A tryptophan on a strand of a bacterial tail protein marks this binding site, with nonpolar side chains on the strands around it and charged and aromatic residues in the nearby loops. The binder is an 87-residue helical minibinder that meets the site mainly through its first helix. All the complexes here are computer models, and the binding outcomes are predicted from them, not measured.

Target sequence: MEIKTLEDAIGDILNKIEEKLAEAKQDGGKIEDVKTLIIGMKTSQKPATPAIWVMTGETIIDTTTTLTMWERWSMEIVIIGVIYNSEDAKEGFKEANILTARAKNILLADRTLGFGHGTFFQDIKSKRFDGNNPYFKNGNYYSAAFTLTTVFTVRE

Starting binder sequence: SSGLSSSEREKEEERDFVRLPLSPMIFYRLDKIRDKIRDIREIKAAMEETDDEEDIEDYEEKMKEKRKRIRKLRKEIKELEKELEAV

In silico complex, binder last:
């Protein structure tokens, strides 16, 4: 039923991720303490923490069908939670991991990501979370990251 | 804290913040390279189990694609490392 180009599908998915996280930032939401949400942008400003950074990873074609011209694609999304803590490194790492896990759970709460069944959007899946600490500390900033895989169909 | 003025500490924190997303994105790419290396090893093992020329050509093409993606990922890591050093 729903026909999407690749560029429109990617844009719609990124917009929906932003909407879901922004909604959860509102009063009473699971990440209401988050001050800043960053979508794929570099910034020269120091944003207020706690912060969530959303970036894309690999976007690849999974399958095609010659009879229908439909393509199945996957796009990986990297979510980075950022905490400032000047006093306790263990607490900084814990807080960053908890924040990032909450963002993961918000996005995985609806496997259709809010697009609904029978649309171009097929699934959002978790990849294994890696909280390796030596690469995720910069001064008093602590970060943790995880990867989600979105699966969707397009017709060019 | 000792040895650094308040202004110098603020500049240091700004540099620390700009670096934050770079390390996770480098790690993400290293992890993808490991996955693709494992895929290549599995394809090599599968090639050893067949004498069919068409199967072998297909496997070789799949490995070539994986190696191309590894080279791209390594290039992207170098670019991210340059950004990290520039800060």

Each mutant is made from, and compared with, the working design, meaning the best sequence so far.

## Mutant 1: E10D

Binder E10, in helix 1, makes no lasting contact with the target. The predicted affinity of the E10D variant, set against the starting design, comes out even. The shorter aspartate keeps the charge and also finds no steady partner, which probably explains the result. E10 stays.

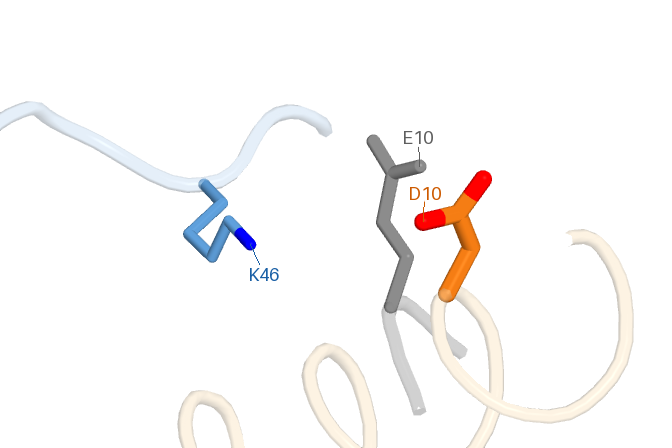
E10D near target K46, with the old side chain in gray, the new one in orange and the target's residues in blue. These views use one predicted model apiece and draw its polar contacts as dashes; the text counts only contacts that most of the models share.

## Mutant 2: F17L

F17L removes a helix 1 ring that rests against target T43, K46, P47, W53 and Y141. The sequence containing it is predicted to bind with unchanged tightness. Leucine still reaches K46, P47 and Y141, so a smaller nonpolar group seems to be enough here. The mutation is not kept.

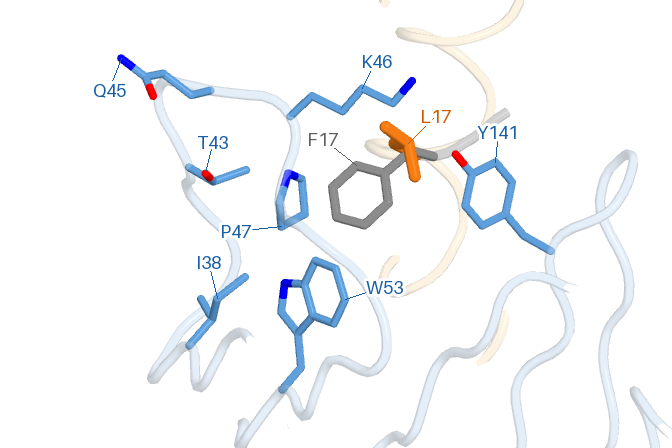
F17L among target T43, K46, P47, W53 and Y141.

## Mutant 3: F27Y

F27Y adds a hydroxyl to the helix 1 ring that lies on target F136. The binder with this mutation is modelled as a hit comparable to the working design. Tyrosine keeps the same contact, and its hydroxyl apparently contributes nothing extra. F27 stays.

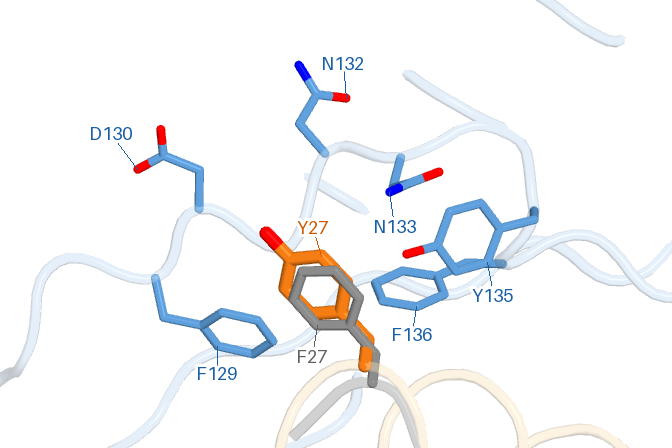
F27Y beside target N133, Y135 and F136.

## Mutant 4: D16H

Binder D16, in helix 1, sits against target N138, G139 and Y141. D16H has no computed effect on binding. Histidine forms hydrogen bonds with N138 and still touches G139, but leaves Y141, so gains and losses may cancel. The working design is unchanged.

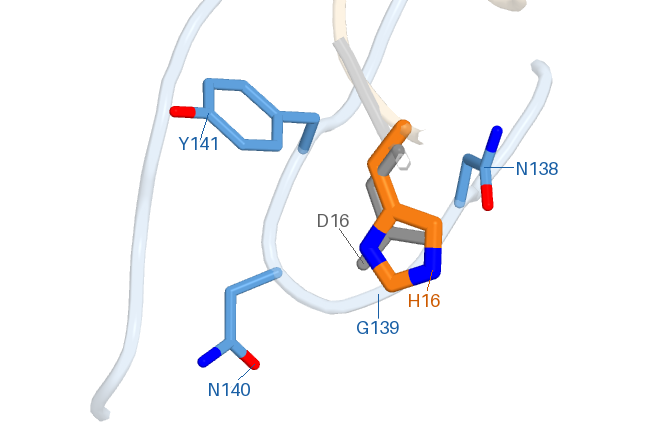
D16H beside target N138, G139, N140 and Y141.

## Mutant 5: R19T

Binder R19, in helix 1, only grazes target N138. Checked in silico, R19T looks like a wash. Threonine makes a hydrogen bond to N138, but such a bond may do little more than replace one to water. R19 stays.

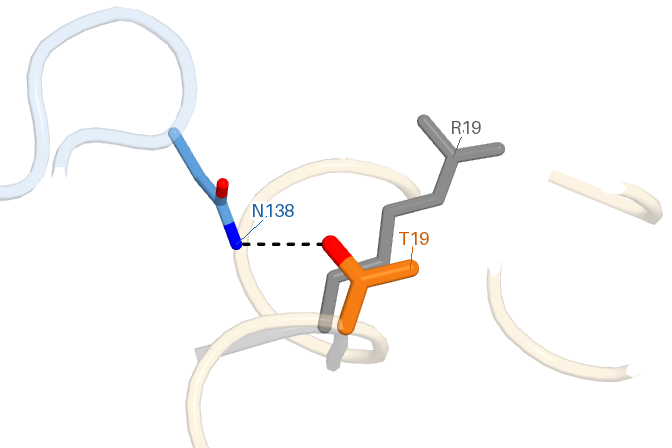
R19T next to target N138.

## Mutant 6: F27I

F27I puts a branched aliphatic side chain in place of the ring that contacts target F136. Carrying it, the binder is predicted to interact more weakly than the working design does. The model gives no reliable placement for this mutant, so contacts cannot explain the loss. The mutation is dropped.

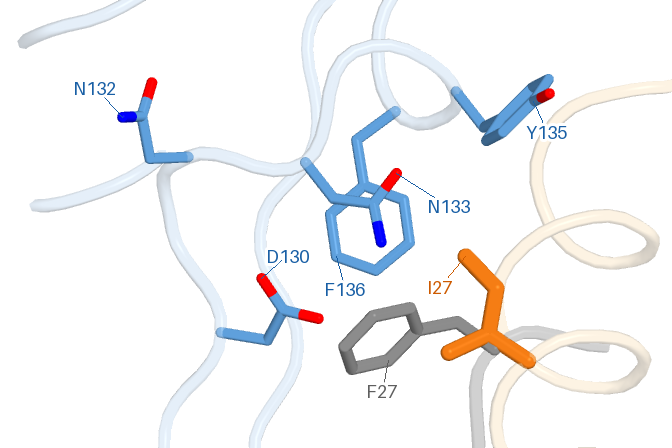
F27I with target N133, Y135 and F136.

## Mutant 7: R69Y

Binder R69, in helix 2, just brushes target I60. The computed affinity of the R69Y variant comes out level with that of the working design. Tyrosine leans on target E58, a contact presumably too peripheral to matter. R69 stays.

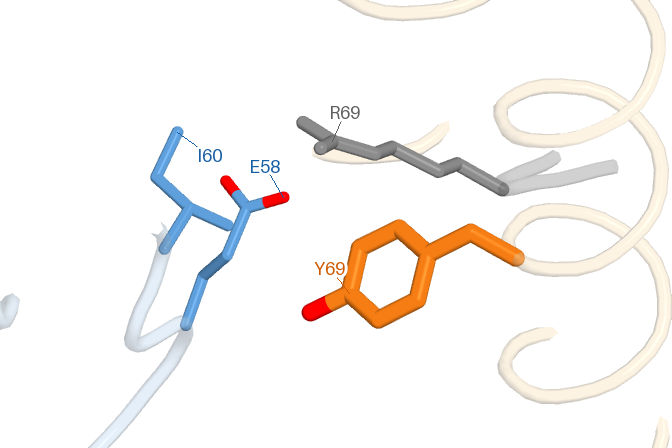
R69Y near target E58 and I60.

## Mutant 8: P21Q

Binder P21 lies within helix 1, against target W53. The sequence containing P21Q is predicted to bind the target more tightly, and it becomes the working design.

Glutamine keeps the W53 contact and adds a hydrogen bond to the backbone of target T43. Elsewhere, binder R19 settles against target N138 and binder D31 against target R128, while binder M25 loses target V78. The new hydrogen bond may help, and so may the removal of proline, which lacks the backbone NH that a regular helix uses. This mutant does not separate the two effects.

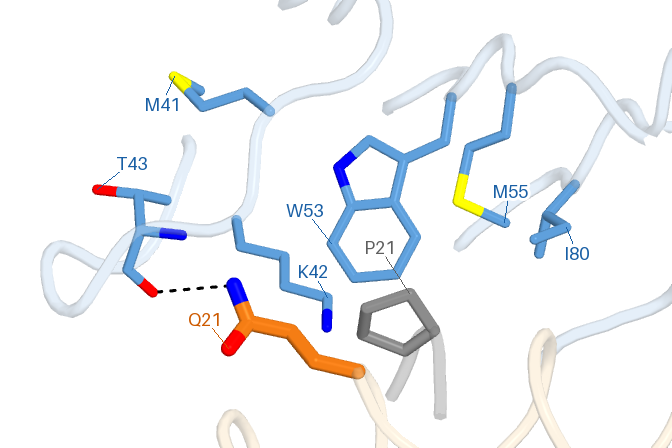
P21Q among target K42, T43, W53 and M55.

## Mutant 9: L20Y

Binder L20, in helix 1, fits against target V82, N138 and Y141. The binder with L20Y is predicted to be a weaker hit than the working design. Tyrosine keeps N138 and Y141 but loses V82, and the contact between binder D31 and target R128 also goes. The larger, more polar ring probably cannot sit where leucine meets the valine. L20 stays.

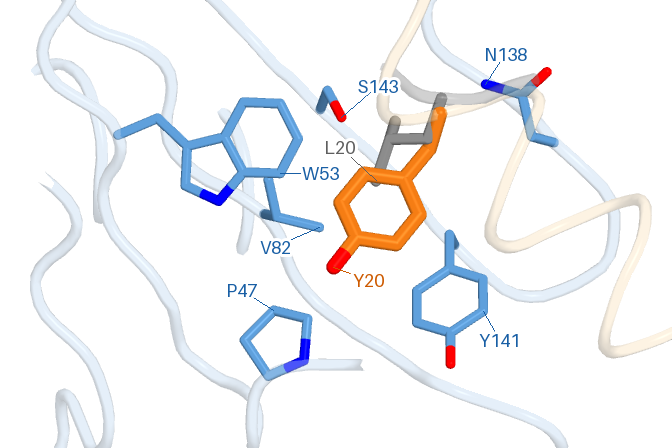
L20Y among target V82, N138 and Y141.

## Mutant 10: P24I

P24I replaces the other proline of helix 1, which in the working design touches only target I80. Its predicted effect on binding is strongly favorable, and the working design becomes P21Q+P24I.

Isoleucine contacts target W53, I80 and F136, linking nonpolar residues on the strands to an aromatic one in a loop. Fuller coverage of this hydrophobic patch is a likely reason for the gain, perhaps together with a more regular helix. The surrounding contacts shift too: binder E14, F17 and L20 pick up target Q45, V82 and K137, respectively. Binder D16 and D31 come away from target N138 and R128, and binder K32 loses its salt bridge to target E58.

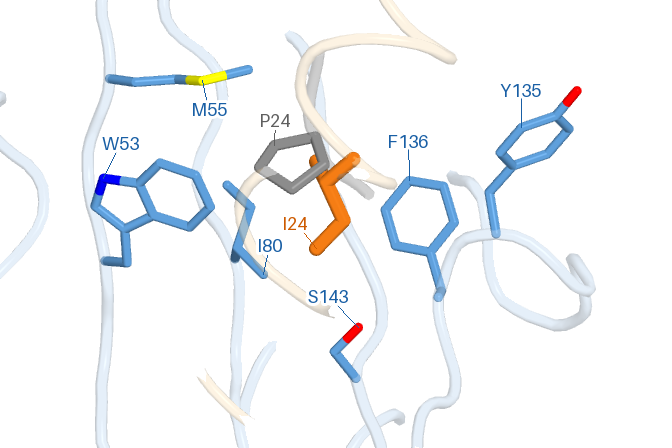
P24I among target W53, I80 and F136.

## Mutant 11: F27A

Binder F27 now lies along target N133, Y135 and F136, and F27A cuts it back to a methyl group. Checked computationally, the mutation makes no real difference. Alanine touches only Y135, so the ring appears dispensable in this design. The earlier loss with isoleucine may therefore reflect its branched shape more than the missing ring, although that mutant still had both prolines. F27 stays.

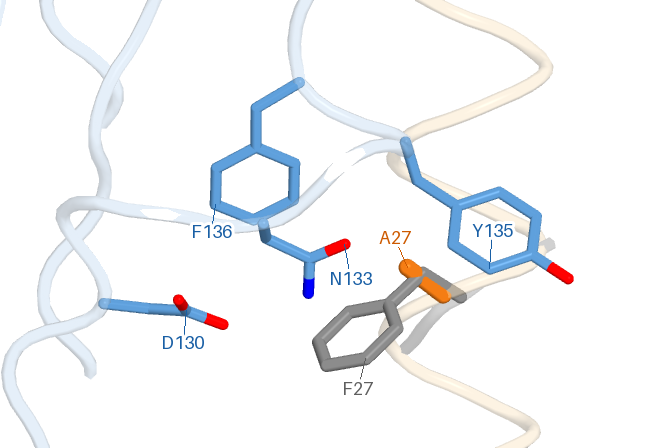
F27A beside target N133, Y135 and F136.

## Mutant 12: R69N

In the working design, binder R69 forms a salt bridge with target E58. Carrying R69N, the binder has a modelled interaction that matches that of the working design. Asparagine holds no steady contact, while binder D35 gains a salt bridge to target K127. Either the original bridge is worth little or the new one offsets its loss. The mutation is not kept.

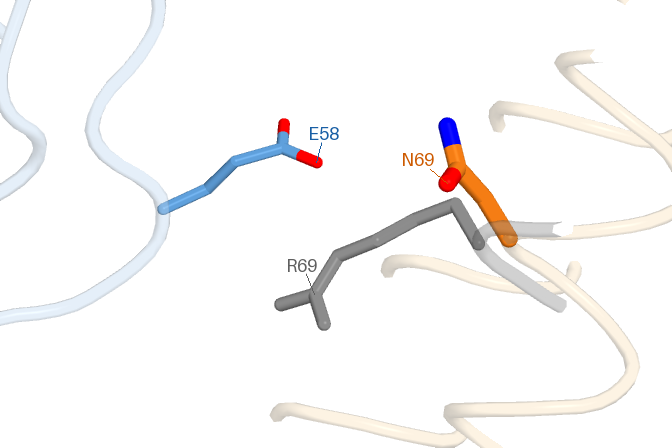
R69N near target E58.

## Mutant 13: F17Y

Binder F17 now contacts target I38, K46, P47, V82 and Y141. Set against the working design, the F17Y variant comes out even in predicted affinity. Tyrosine retains K46, P47 and Y141, just as leucine did, suggesting that these contacts suffice at this position. F17 stays.

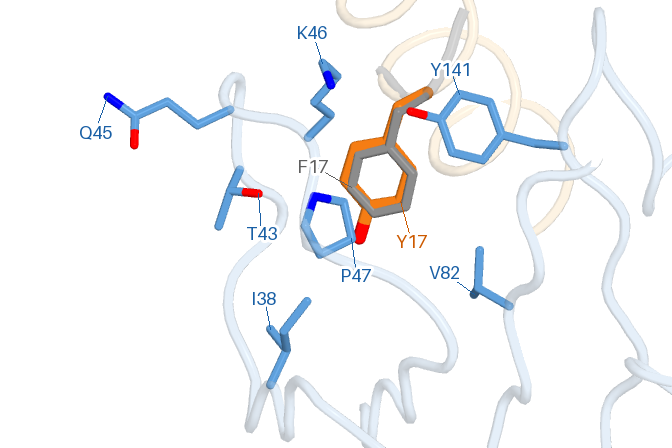
F17Y among target I38, K46, P47, V82 and Y141.

## Mutant 14: Y28E

Binder Y28, in helix 1, lies across target M55, G57 and V78, with hydrogen bonds to target E76 and the backbone of E58. The sequence containing Y28E is predicted to bind more loosely.

Glutamate keeps only the M55 contact. The likely cost is the loss of ring packing and hydrogen bonds, made worse by a negative charge near the target's two glutamates. A new salt bridge from binder D35 to target K127 does not make up for it. Y28 stays.

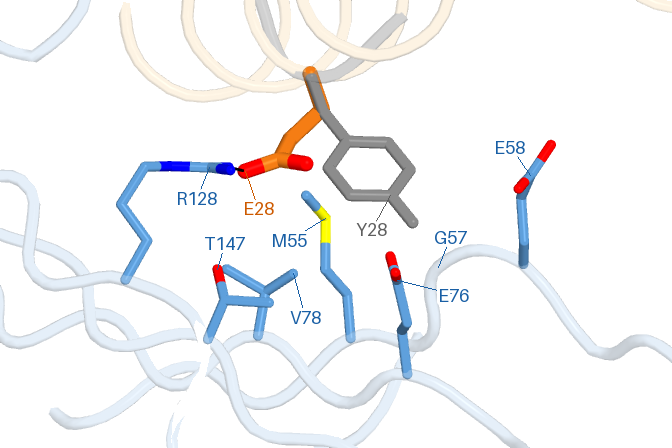
Y28E among target M55, G57, E58, E76 and V78.

## Mutant 15: E83R

E83R reverses the charge of a helix 2 residue that forms a salt bridge with target K42. The binder with this mutation is computed to be a hit on a par with the working design. Arginine finds no lasting partner, while binder E10 gains a contact with target K46 and binder D35 pairs with target K127. The K42 bridge seems minor or easily compensated. E83 stays.

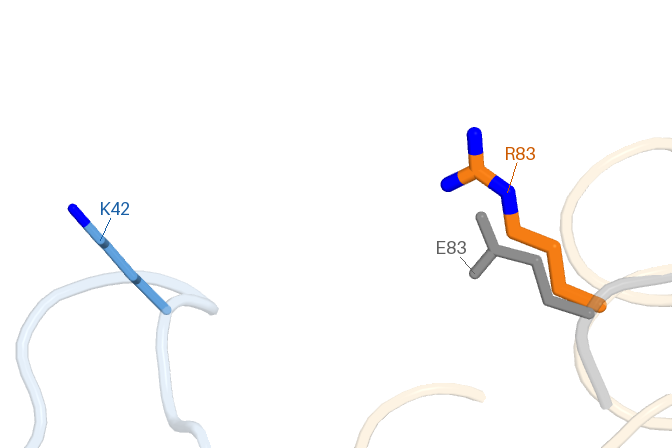
E83R near target K42.

## Mutant 16: D16S

Binder D16 now touches only target Y141. D16S is predicted to have no effect on binding. Serine makes the same contact, and together with the histidine result this suggests that the position does not need a negative charge. The mutation is not kept.

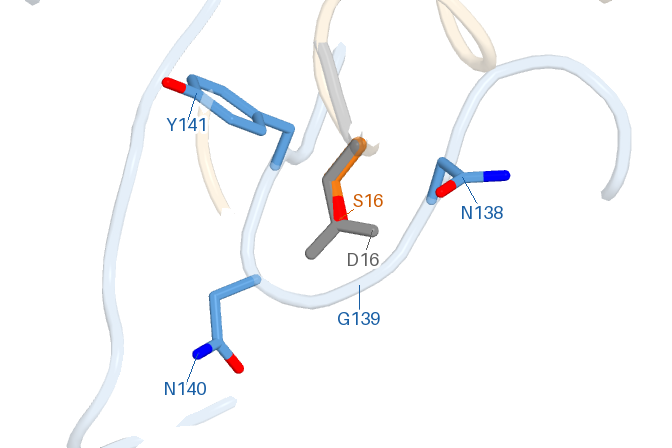
D16S beside target N138, G139, N140 and Y141.

## Mutant 17: D35M

Binder D35, in helix 1, has no persistent target contact in the working design. Checked in silico, D35M looks neutral. Methionine only skims target R128, probably burying too little surface to count. D35 stays.

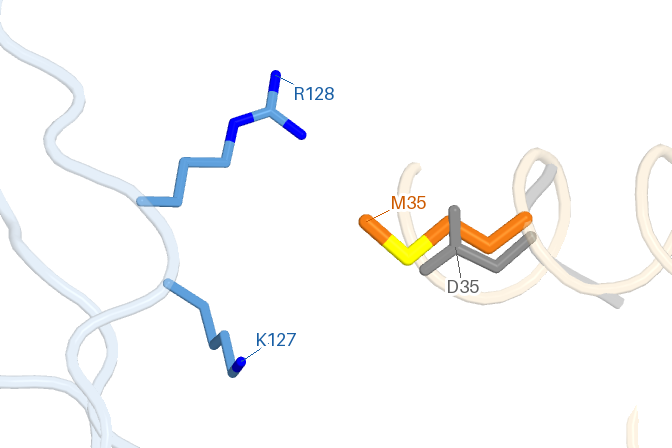
D35M near target K127 and R128.

## What the target wants

The best design overall is P21Q+P24I, which is predicted to bind far better than the starting design and has a confidently modelled interface.

Final binder sequence: SSGLSSSEREKEEERDFVRLQLSIMIFYRLDKIRDKIRDIREIKAAMEETDDEEDIEDYEEKMKEKRKRIRKLRKEIKELEKELEAV

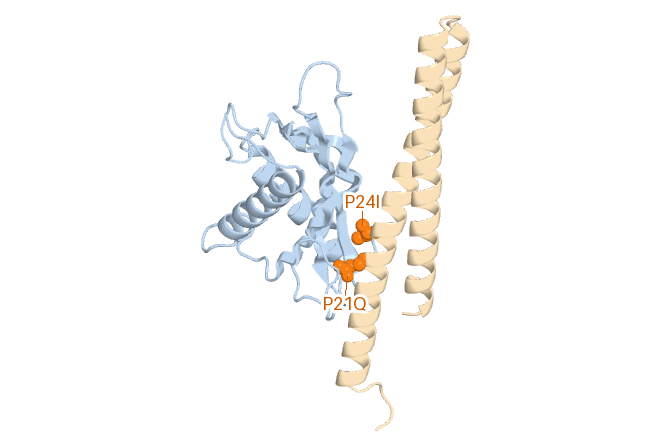
The final complex, with the target in pale blue, the binder in pale orange and the side chains of P21Q+P24I as orange spheres.

The predictions favor a first helix without prolines at positions 21 and 24 that lays nonpolar side chains over target W53, I80, V82 and F136. Isoleucine suits binder position 24, where it spans W53, I80 and F136. Glutamine suits position 21, although in the final model it rests on target K42 and W53 without the T43 hydrogen bond, so that bond may not be its main contribution. On either side, the models prefer leucine to tyrosine at position 20, against target V82, and tyrosine to glutamate at position 28, where the ring covers target M55 and V78 and the residue hydrogen-bonds to E58 and E76.

Binder position 17 accepts phenylalanine, leucine or tyrosine, and position 27 accepts an aromatic ring or, in the later design, alanine. The mutations tried at positions 10, 16, 19, 35, 69 and 83 leave predicted binding about the same, even when they add a hydrogen bond or remove a salt bridge. The changes the predictions disfavor are a bulky ring at 20, isoleucine at 27 and an acidic side chain at 28.